# Side-chain swaps in a minibinder against adenine phosphoribosyltransferase

The target was adenine phosphoribosyltransferase, a purine salvage enzyme, from a fungus of the sordariomyceta. Its binding site was a largely helical surface, bordered by loops and a short stretch of strand near the C-terminus.

Target sequence: MLPTAPNFPGKDIDFRYVLNIAKQKGGLALCTSLLKSHFLGDWKKVDAVVTSETSGYVLASPLAMEIEIPLVLIAKGNKFPPPTVSVQRRMSYISSRILNASDKGRFEVDANVVRKGDSVVIVDDVLATGETLVAVLELLVKVGLQPEDISVMVAAEFPFHRGREKLWAHGFGRVAVQSLLVLDGQ

Starting binder, 70 residues: SRLKEFNKEEIEELLAQEFYAAIKAFENGDKKRAKKIAKLGEKAHDNGFDAKALNELAEEVQKFLEELAQ

Structure prediction before any mutation:
Amino acid sequence: MLPTAPNFPGKDIDFRYVLNIAKQKGGLALCTSLLKSHFLGDWKKVDAVVTSETSGYVLASPLAMEIEIPLVLIAKGNKFPPPTVSVQRRMSYISSRILNASDKGRFEVDANVVRKGDSVVIVDDVLATGETLVAVLELLVKVGLQPEDISVMVAAEFPFHRGREKLWAHGFGRVAVQSLLVLDGQ
Amino acid sequence: SRLKEFNKEEIEELLAQEFYAAIKAFENGDKKRAKKIAKLGEKAHDNGFDAKALNELAEEVQKFLEELAQ
């Protein structure tokens, strides 16, 4: 279920650039506090915060520090020493031409940092098309995590891009996804 | 008066309102108000989203939203 809009115009905040407030003194601390308090579960039962390169790092890193649990990074390409687990992410035509290498289209994680049976929270700034999130979820399941042990938090969701439908189509309809704000942005 | 009880959907709606209110207060330059709202959300989370903490959060969020609408 998606949250309803507030009692006054929500369009006066530019949520496509949620990280704009991080540029101001105290803004990142505010975002961190809000993410920490919006998780509906118990942080003491969470083994790690998971995020992907690059925009997710900005919100996930201070959150993991504040909660004092590990931060698990998912990188593009060949950035970790073996052993690693990887998946091929889906890429747009333009991205495929620019990258021109299979390693540039892959997400990978260090196989030693996430263990079978771990409970994790994926943190990202935006859920739009869901392509990145599907790749991260596929990677975590490949590592051995169960979908019921994975929660997702994003600061803003744009349903116009049908990201939740993408998750459902890939078998992730039962993964808990919490969007702090839901915007009707084209 | 009697405390409102919140179901899961109502908690999610309140948290979305808190997020909006805190960000809006911050962007408007009222950083102390933004921090107060965020701290009430932290208190609610730390207390397992009990009714007392949620009502305190809701009161502050509603007060700010009413001020903003004027």
């Amino acid at each position: 279920m998606l949250p309803t809009a507030p009692n006054f115009p929500g369009k006066d905040i530019d949520f496509r650039y949620v990280l704009n407030i991080a540029k101001q003194k105290g803004g990142l601390a505010l975002c961190t506090s809000l993410l920490k308090s919006h998780f509906l579960g118990d942080w003491k039962k969470v083994d790690a915060v998971v995020t992907s390169e690059t925009s997710g790092y900005v919100l996930a890193s201070p959150l993991a520090m504040e909660i004092e649990i590990p931060l698990v990074l998912i990188a593009k390409g060949n950035k970790f020493p073996p052993p690693t687990v990887s998946v091929q992410r889906r890429m747009s035509y333009i991205s495929s031409r620019i990258l021109n290498a299979s390693d540039k289209g892959r997400f990978e994680v260090d196989a030693n940092v996430v263990r079978k049976g771990d409970s994790v929270v994926i943190v990202d700034d935006v859920l739009a098309t869901g392509e990145t999130l599907v790749a991260v979820l596929e990677l975590l399941v490949k590592v051995g995590l169960q979908p019921e042990d994975i929660s997702v938090m994003v600061a803003a969701e744009f349903p116009f891009h049908r990201g939740r439908e993408k998750l459902w189509a890939h078998g992730f309809g039962r993964v808990a996804v919490q969007s702090l704000l839901v915007l009707d942005g084209q | 008066s009697r405390l409102k009880e919140f179901n899961k959907e109502e908690i999610e709606e309140l948290l979305a309102q808190e997020f909006y209110a805190a960000i809006k207060a911050f962007e408007n330059g009222d950083k102390k108000r933004a921090k107060k709202i965020a701290k009430l959300g932290e208190k609610a989370h730390d207390n397992g989203f009990d009714a007392k903490a949620l009502n305190e959060l809701a009161e502050e969020v509603q007060k700010f939203l009413e001020e903003l609408a004027q």

The binder met this site mainly through its first helix. Each variant was compared with the baseline, the best design up to that point. All structures and effects described here are model predictions, untested by experiment.

## 1. A16R

Ala16, in the binder's first helix, only grazed target His38, Leu180 and Leu181. With arginine there, the variant scored far above the start and became the baseline. Arg16 lay against target Leu180, although binder Glu18 lost contact with target His38. The longer side chain probably spanned a gap that alanine left open.

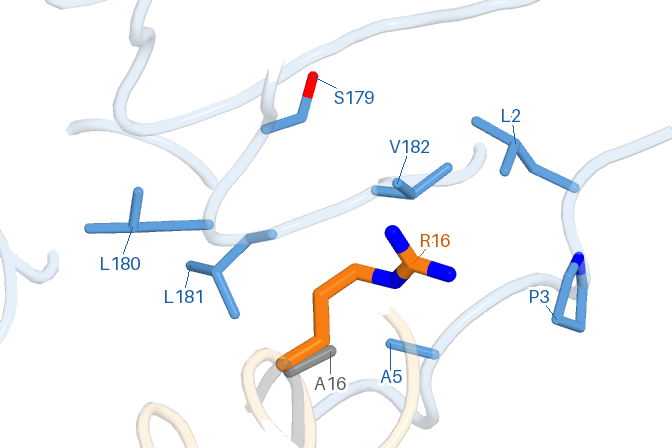
A16R is shown with the old side chain in gray, the new one in orange and target residues, including Ser179, Leu180 and Val182, in blue. Each close-up shows one of several predicted models, with close polar atoms joined by dashes; only those that persist from model to model count as bonds in the text.

## 2. R16K

Lysine replaced binder Arg16, which rested on target Leu180. The swap was expected to reduce affinity, so arginine stayed. Lys16 touched target Val182 instead. Positive charge alone was apparently insufficient, and arginine's broad, flat tip may have fitted this surface better.

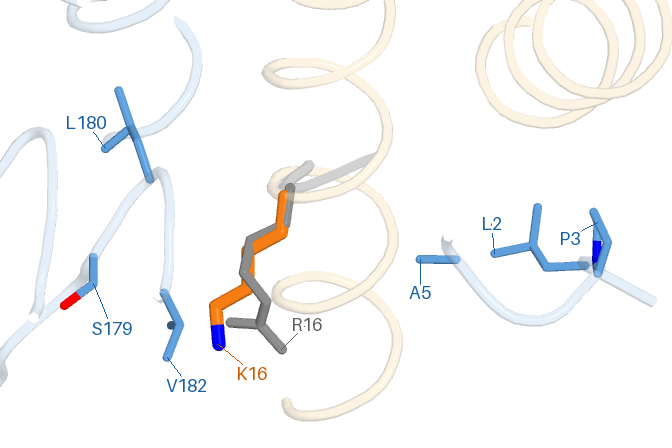
R16K is shown near target Ser179, Leu180 and Val182.

## 3. R16I

The same arginine, beside target Leu180, was exchanged for isoleucine. This variant scored far below the baseline and was dropped. Ile16 only brushed target His38, Ser179 and Leu180. Despite new contacts elsewhere, hydrogen bonds to target His38 and Tyr17 disappeared. A short, branched side chain seemed to lack the necessary reach.

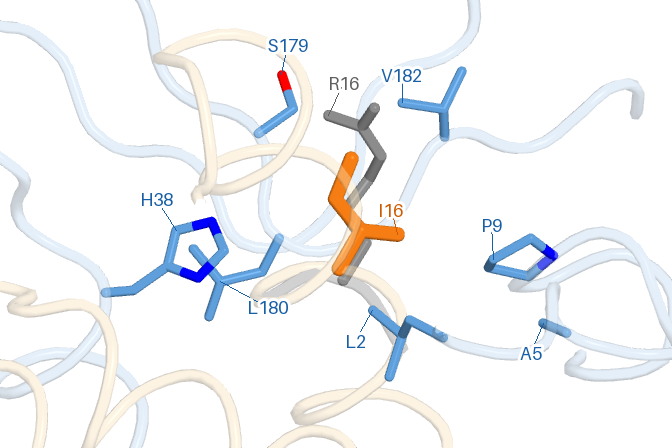
R16I appears with target His38, Ser179 and Leu180.

## 4. H45R

His45, in the binder's second helix, touched target Ser37 and hydrogen-bonded to the backbone of target Phe39. Arginine scored level with the baseline and was not adopted. It preserved both interactions and added a bond to the backbone of target Gly41, while contacts with target Tyr17 were lost elsewhere. Gains and losses may have cancelled.

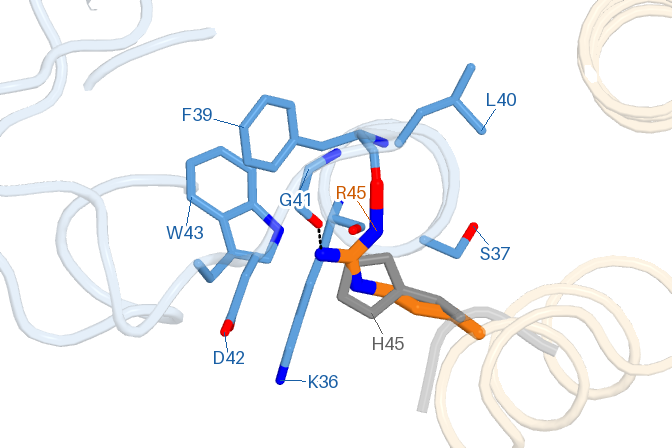
H45R is drawn beside target Ser37, Phe39 and Gly41.

## 5. E12A

Binder Glu12, in the first helix, leaned on target Leu40. Trimming it to alanine was expected to reduce affinity sharply, and glutamate was retained. Ala12 had no lasting target contact, and new contacts from the second helix did not compensate. Although glutamate is charged, its methylene groups probably helped to cover the leucine.

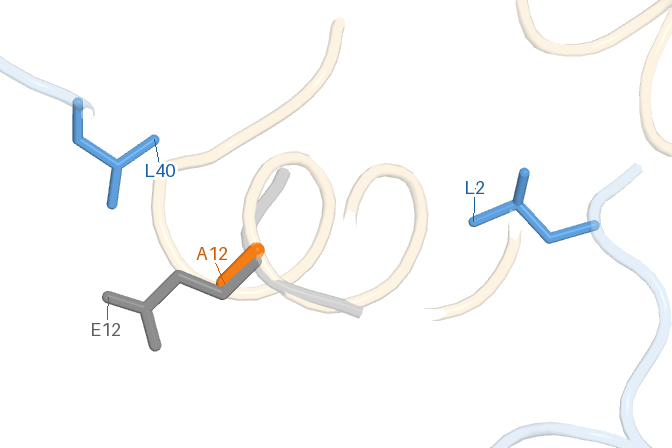
E12A is shown with target Leu2 and Leu40.

## 6. F49M

Phe49, in a binder loop, sat against target Phe39 and Leu40. The methionine variant scored below the baseline and was set aside. Met49 held on to Leu40 alone, suggesting that a flexible chain covered this hydrophobic patch less well than an aromatic ring.

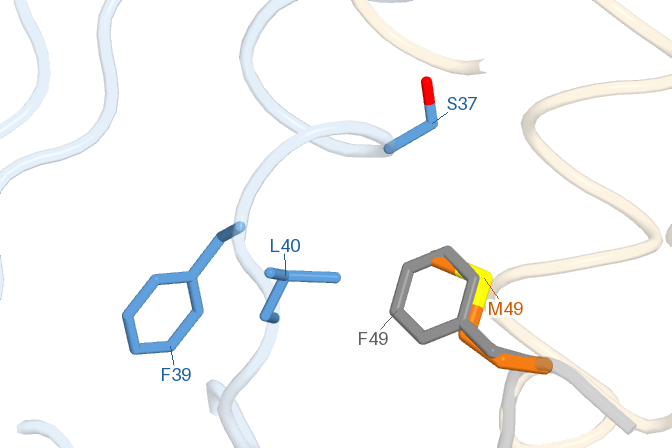
F49M appears beside target Ser37, Phe39 and Leu40.

## 7. E27A

Glu27, late in the binder's first helix, touched target Tyr17 and hydrogen-bonded to it. The swap to alanine was expected to enhance affinity and was carried forward. Ala27 still touched the tyrosine without the bond, while binder Arg16 slipped off target Leu180. Stripping water from a carboxylate may have cost more than the hydrogen bond repaid, a penalty that a methyl group avoids.

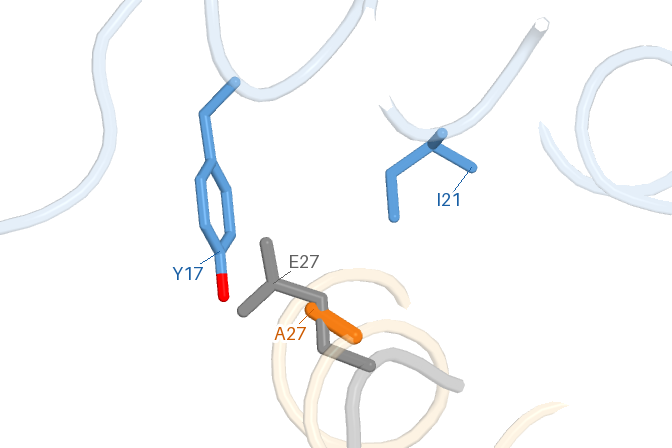
E27A is drawn with target Tyr17 and Ile21.

## 8. E10F

Binder Glu10, in the first helix, made no consistent target contact. Phenylalanine there scored below the baseline and was not kept. The ring reached target Leu2, but touching a possibly mobile chain end may not have offset placing a hydrophobic group on the binder's surface.

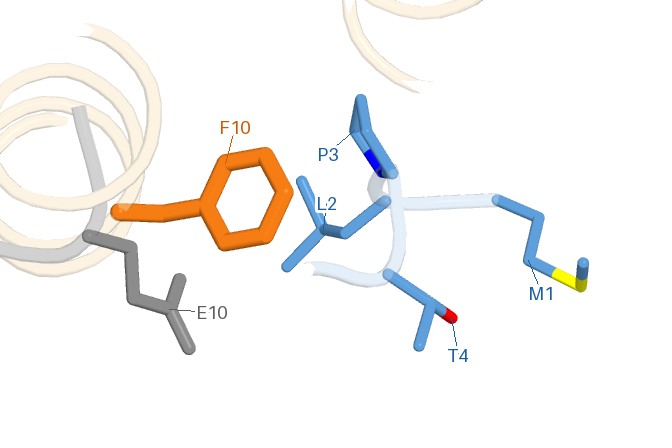
E10F is shown near target Met1, Leu2, Pro3 and Thr4.

## 9. L14F

Leu14, in the same binder helix, also lacked a regular partner on the target. Phenylalanine was expected to reduce affinity greatly, so leucine remained. Phe14 found no partner either, and three binder interactions vanished: Lys8 with target Leu40, Glu18 with target Leu34, and the Tyr20 hydrogen bond to target Asp12. The bulkier ring may have disturbed how the helix sat.

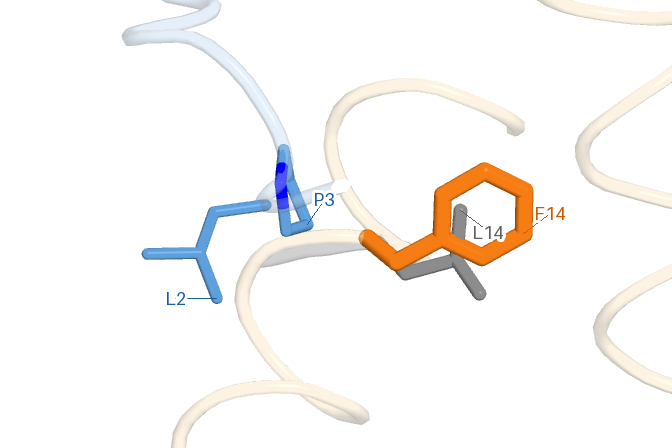
L14F appears with target Leu2 and Pro3.

## 10. L68N

Leu68, in the binder's third helix, had no sustained contact with the target. The asparagine variant scored below the baseline and was discarded. Asn68 likewise stayed off the interface, and binder Tyr20 lost its bond to target Asp12. Asparagine is polar and a poor helix former, so it may have loosened the binder's own fold.

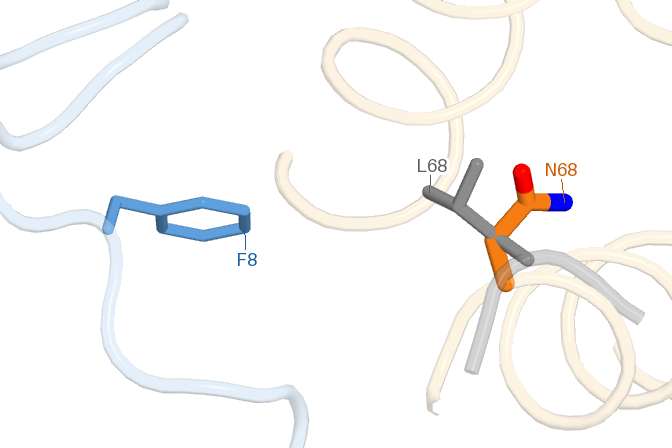
L68N is drawn with target Phe8.

## 11. L65M

In this baseline, binder Leu65 in the third helix made no persistent target contact. Methionine left the expected affinity about unchanged, and leucine stayed. Met65 reached target Phe8 and Pro9, but extra contact with this loop seemed to add little.

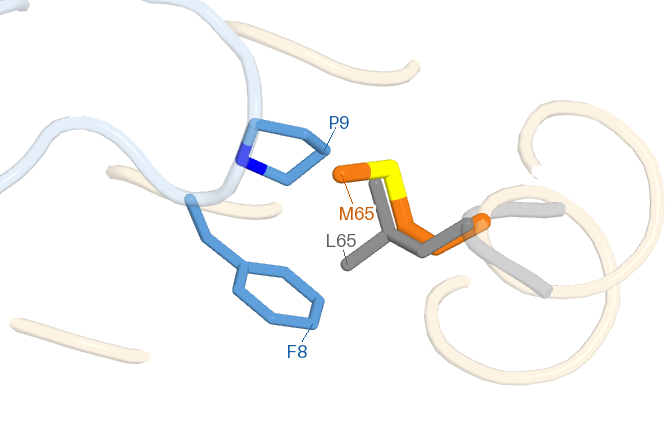
L65M is shown beside target Phe8 and Pro9.

## 12. R16A

Binder Arg16, now lying against target Ser179 and Val182, was returned to alanine. The variant scored far below the baseline, which was retained. Ala16 merely skimmed target Ala5, His38 and Leu180, and binder Lys8 lost target Leu40. This mirrored the first variant and again pointed to a need for reach.

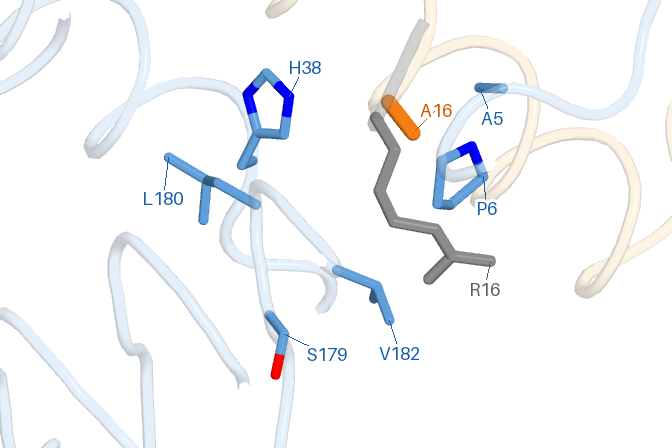
R16A appears with target Ala5, His38, Ser179, Leu180 and Val182.

## 13. E18D

Glu18, in the binder's first helix, rested on target Leu34. Shortening it to aspartate was expected to reduce affinity, and the swap was dropped. Asp18 traded that contact for packing and a hydrogen bond with target His38, while binder Phe19 and Ile23 lost target Val18 and Tyr17, respectively. The new bond probably could not replace the lost nonpolar contacts.

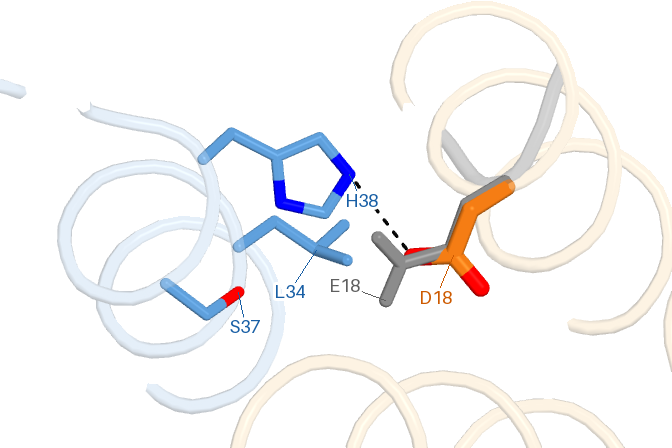
E18D is drawn near target Leu34, Ser37 and His38.

## 14. E18K

Binder Glu18, still against target Leu34, was next changed to lysine. This variant scored above the baseline and took its place. Lys18 kept the packing and hydrogen-bonded to target Ser37 and the backbone of target Leu34. Binder Arg16 regained target Leu180, though binder Leu15 lost its backbone bond to target His38. Lysine's long stem likely covered the leucine while bringing its amine to nearby oxygens.

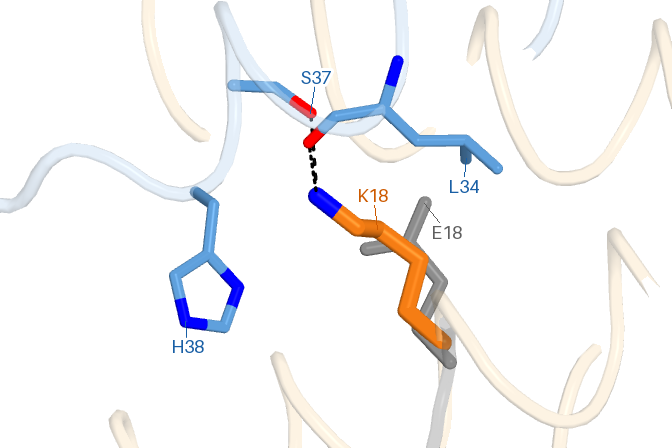
E18K is shown with target Leu34, Ser37 and His38.

## 15. L15S

Leu15, in the binder's first helix, lay against target His38. Serine scored about even with the baseline and was not taken up. Ser15 kept the contact and added a hydrogen bond to the histidine. Meanwhile, binder Glu12 moved from target Leu40 to Gln178 and Ser179, and binder Arg16 neared the like-charged target Arg164. Repulsion may have offset the new bonding.

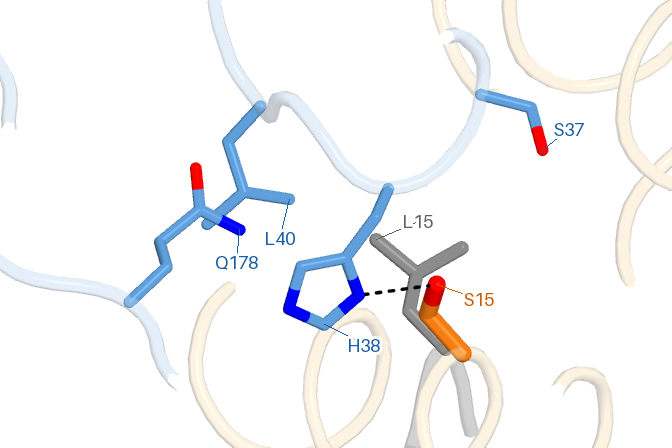
L15S appears near target His38, Leu40 and Gln178.

## 16. K18F

Phenylalanine replaced binder Lys18, which hydrogen-bonded to target Leu34 and Ser37. Expected affinity was essentially the same, so lysine remained. Phe18 pressed against both residues without those bonds. Across the side chains tried here, reaching both Leu34 and Ser37 seemed to matter more than the kind of interaction.

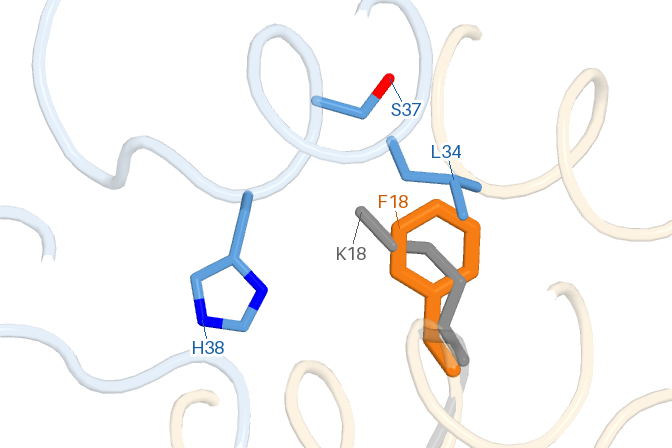
K18F is drawn beside target Leu34, Ser37 and His38.

## 17. K24M

Lys24, in the binder's first helix, formed a salt bridge with target Asp12 and touched target Ile13. Methionine scored on a par with the baseline and was not adopted. Met24 only grazed Ile13, and both the salt bridge and binder Tyr20's bond to Asp12 disappeared. These polar links may have been worth little in competition with water, so losing the Tyr20 bond probably did not by itself explain L14F or L68N.

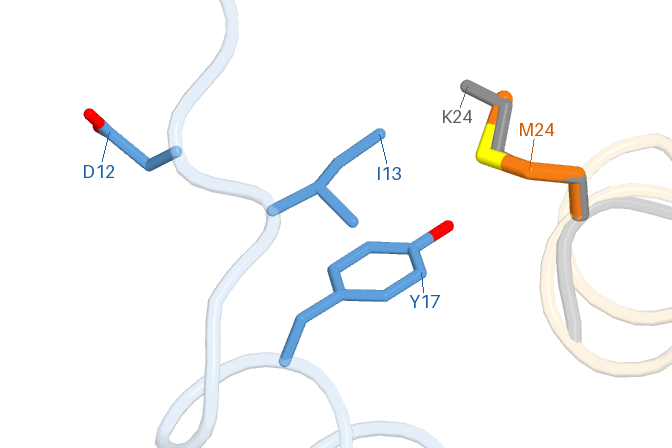
K24M is shown with target Asp12, Ile13 and Tyr17.

## What the predictions favored

The best design carried A16R+E18K+E27A. It scored far above the start, and its interface was predicted with confidence.

Final binder: SRLKEFNKEEIEELLRQKFYAAIKAFANGDKKRAKKIAKLGEKAHDNGFDAKALNELAEEVQKFLEELAQ

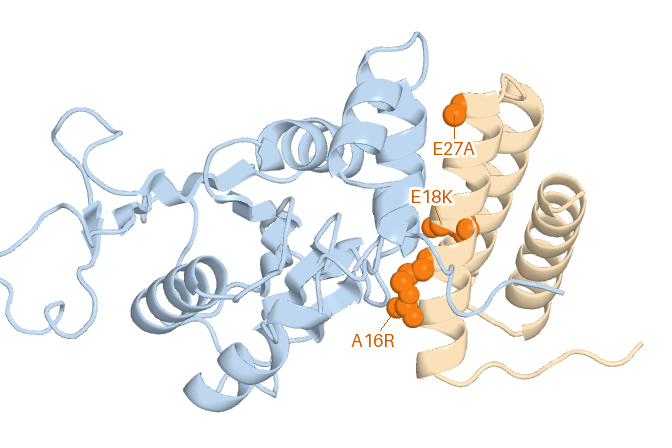
The whole final complex is shown with the target in pale blue, the binder in pale orange and the side chains that differ from the start as orange spheres.

In the model, binder Phe19, Ala22, Ile23 and Phe26 formed a hydrophobic face over target Val18, Ile21, Leu30 and Leu34, although no swap tested those positions.

Around that face, the predictions favored arginine at binder position 16, reaching target residues 179 to 182, and lysine or phenylalanine at 18, spanning target Leu34 and Ser37. They preferred alanine to glutamate at 27, beside target Tyr17, and favored keeping binder Glu12 and Phe49 against target Leu40. Binder positions 15, 24, 45 and 65 each tolerated the alternative tried.

The predictions argued against short side chains at binder positions 12, 16 and 18, methionine at 49, phenylalanine at 10 or 14, and asparagine at 68. Overall, they favored side chains long enough to cover the target's nonpolar patches, while an added contact or hydrogen bond alone was no guarantee of a better design.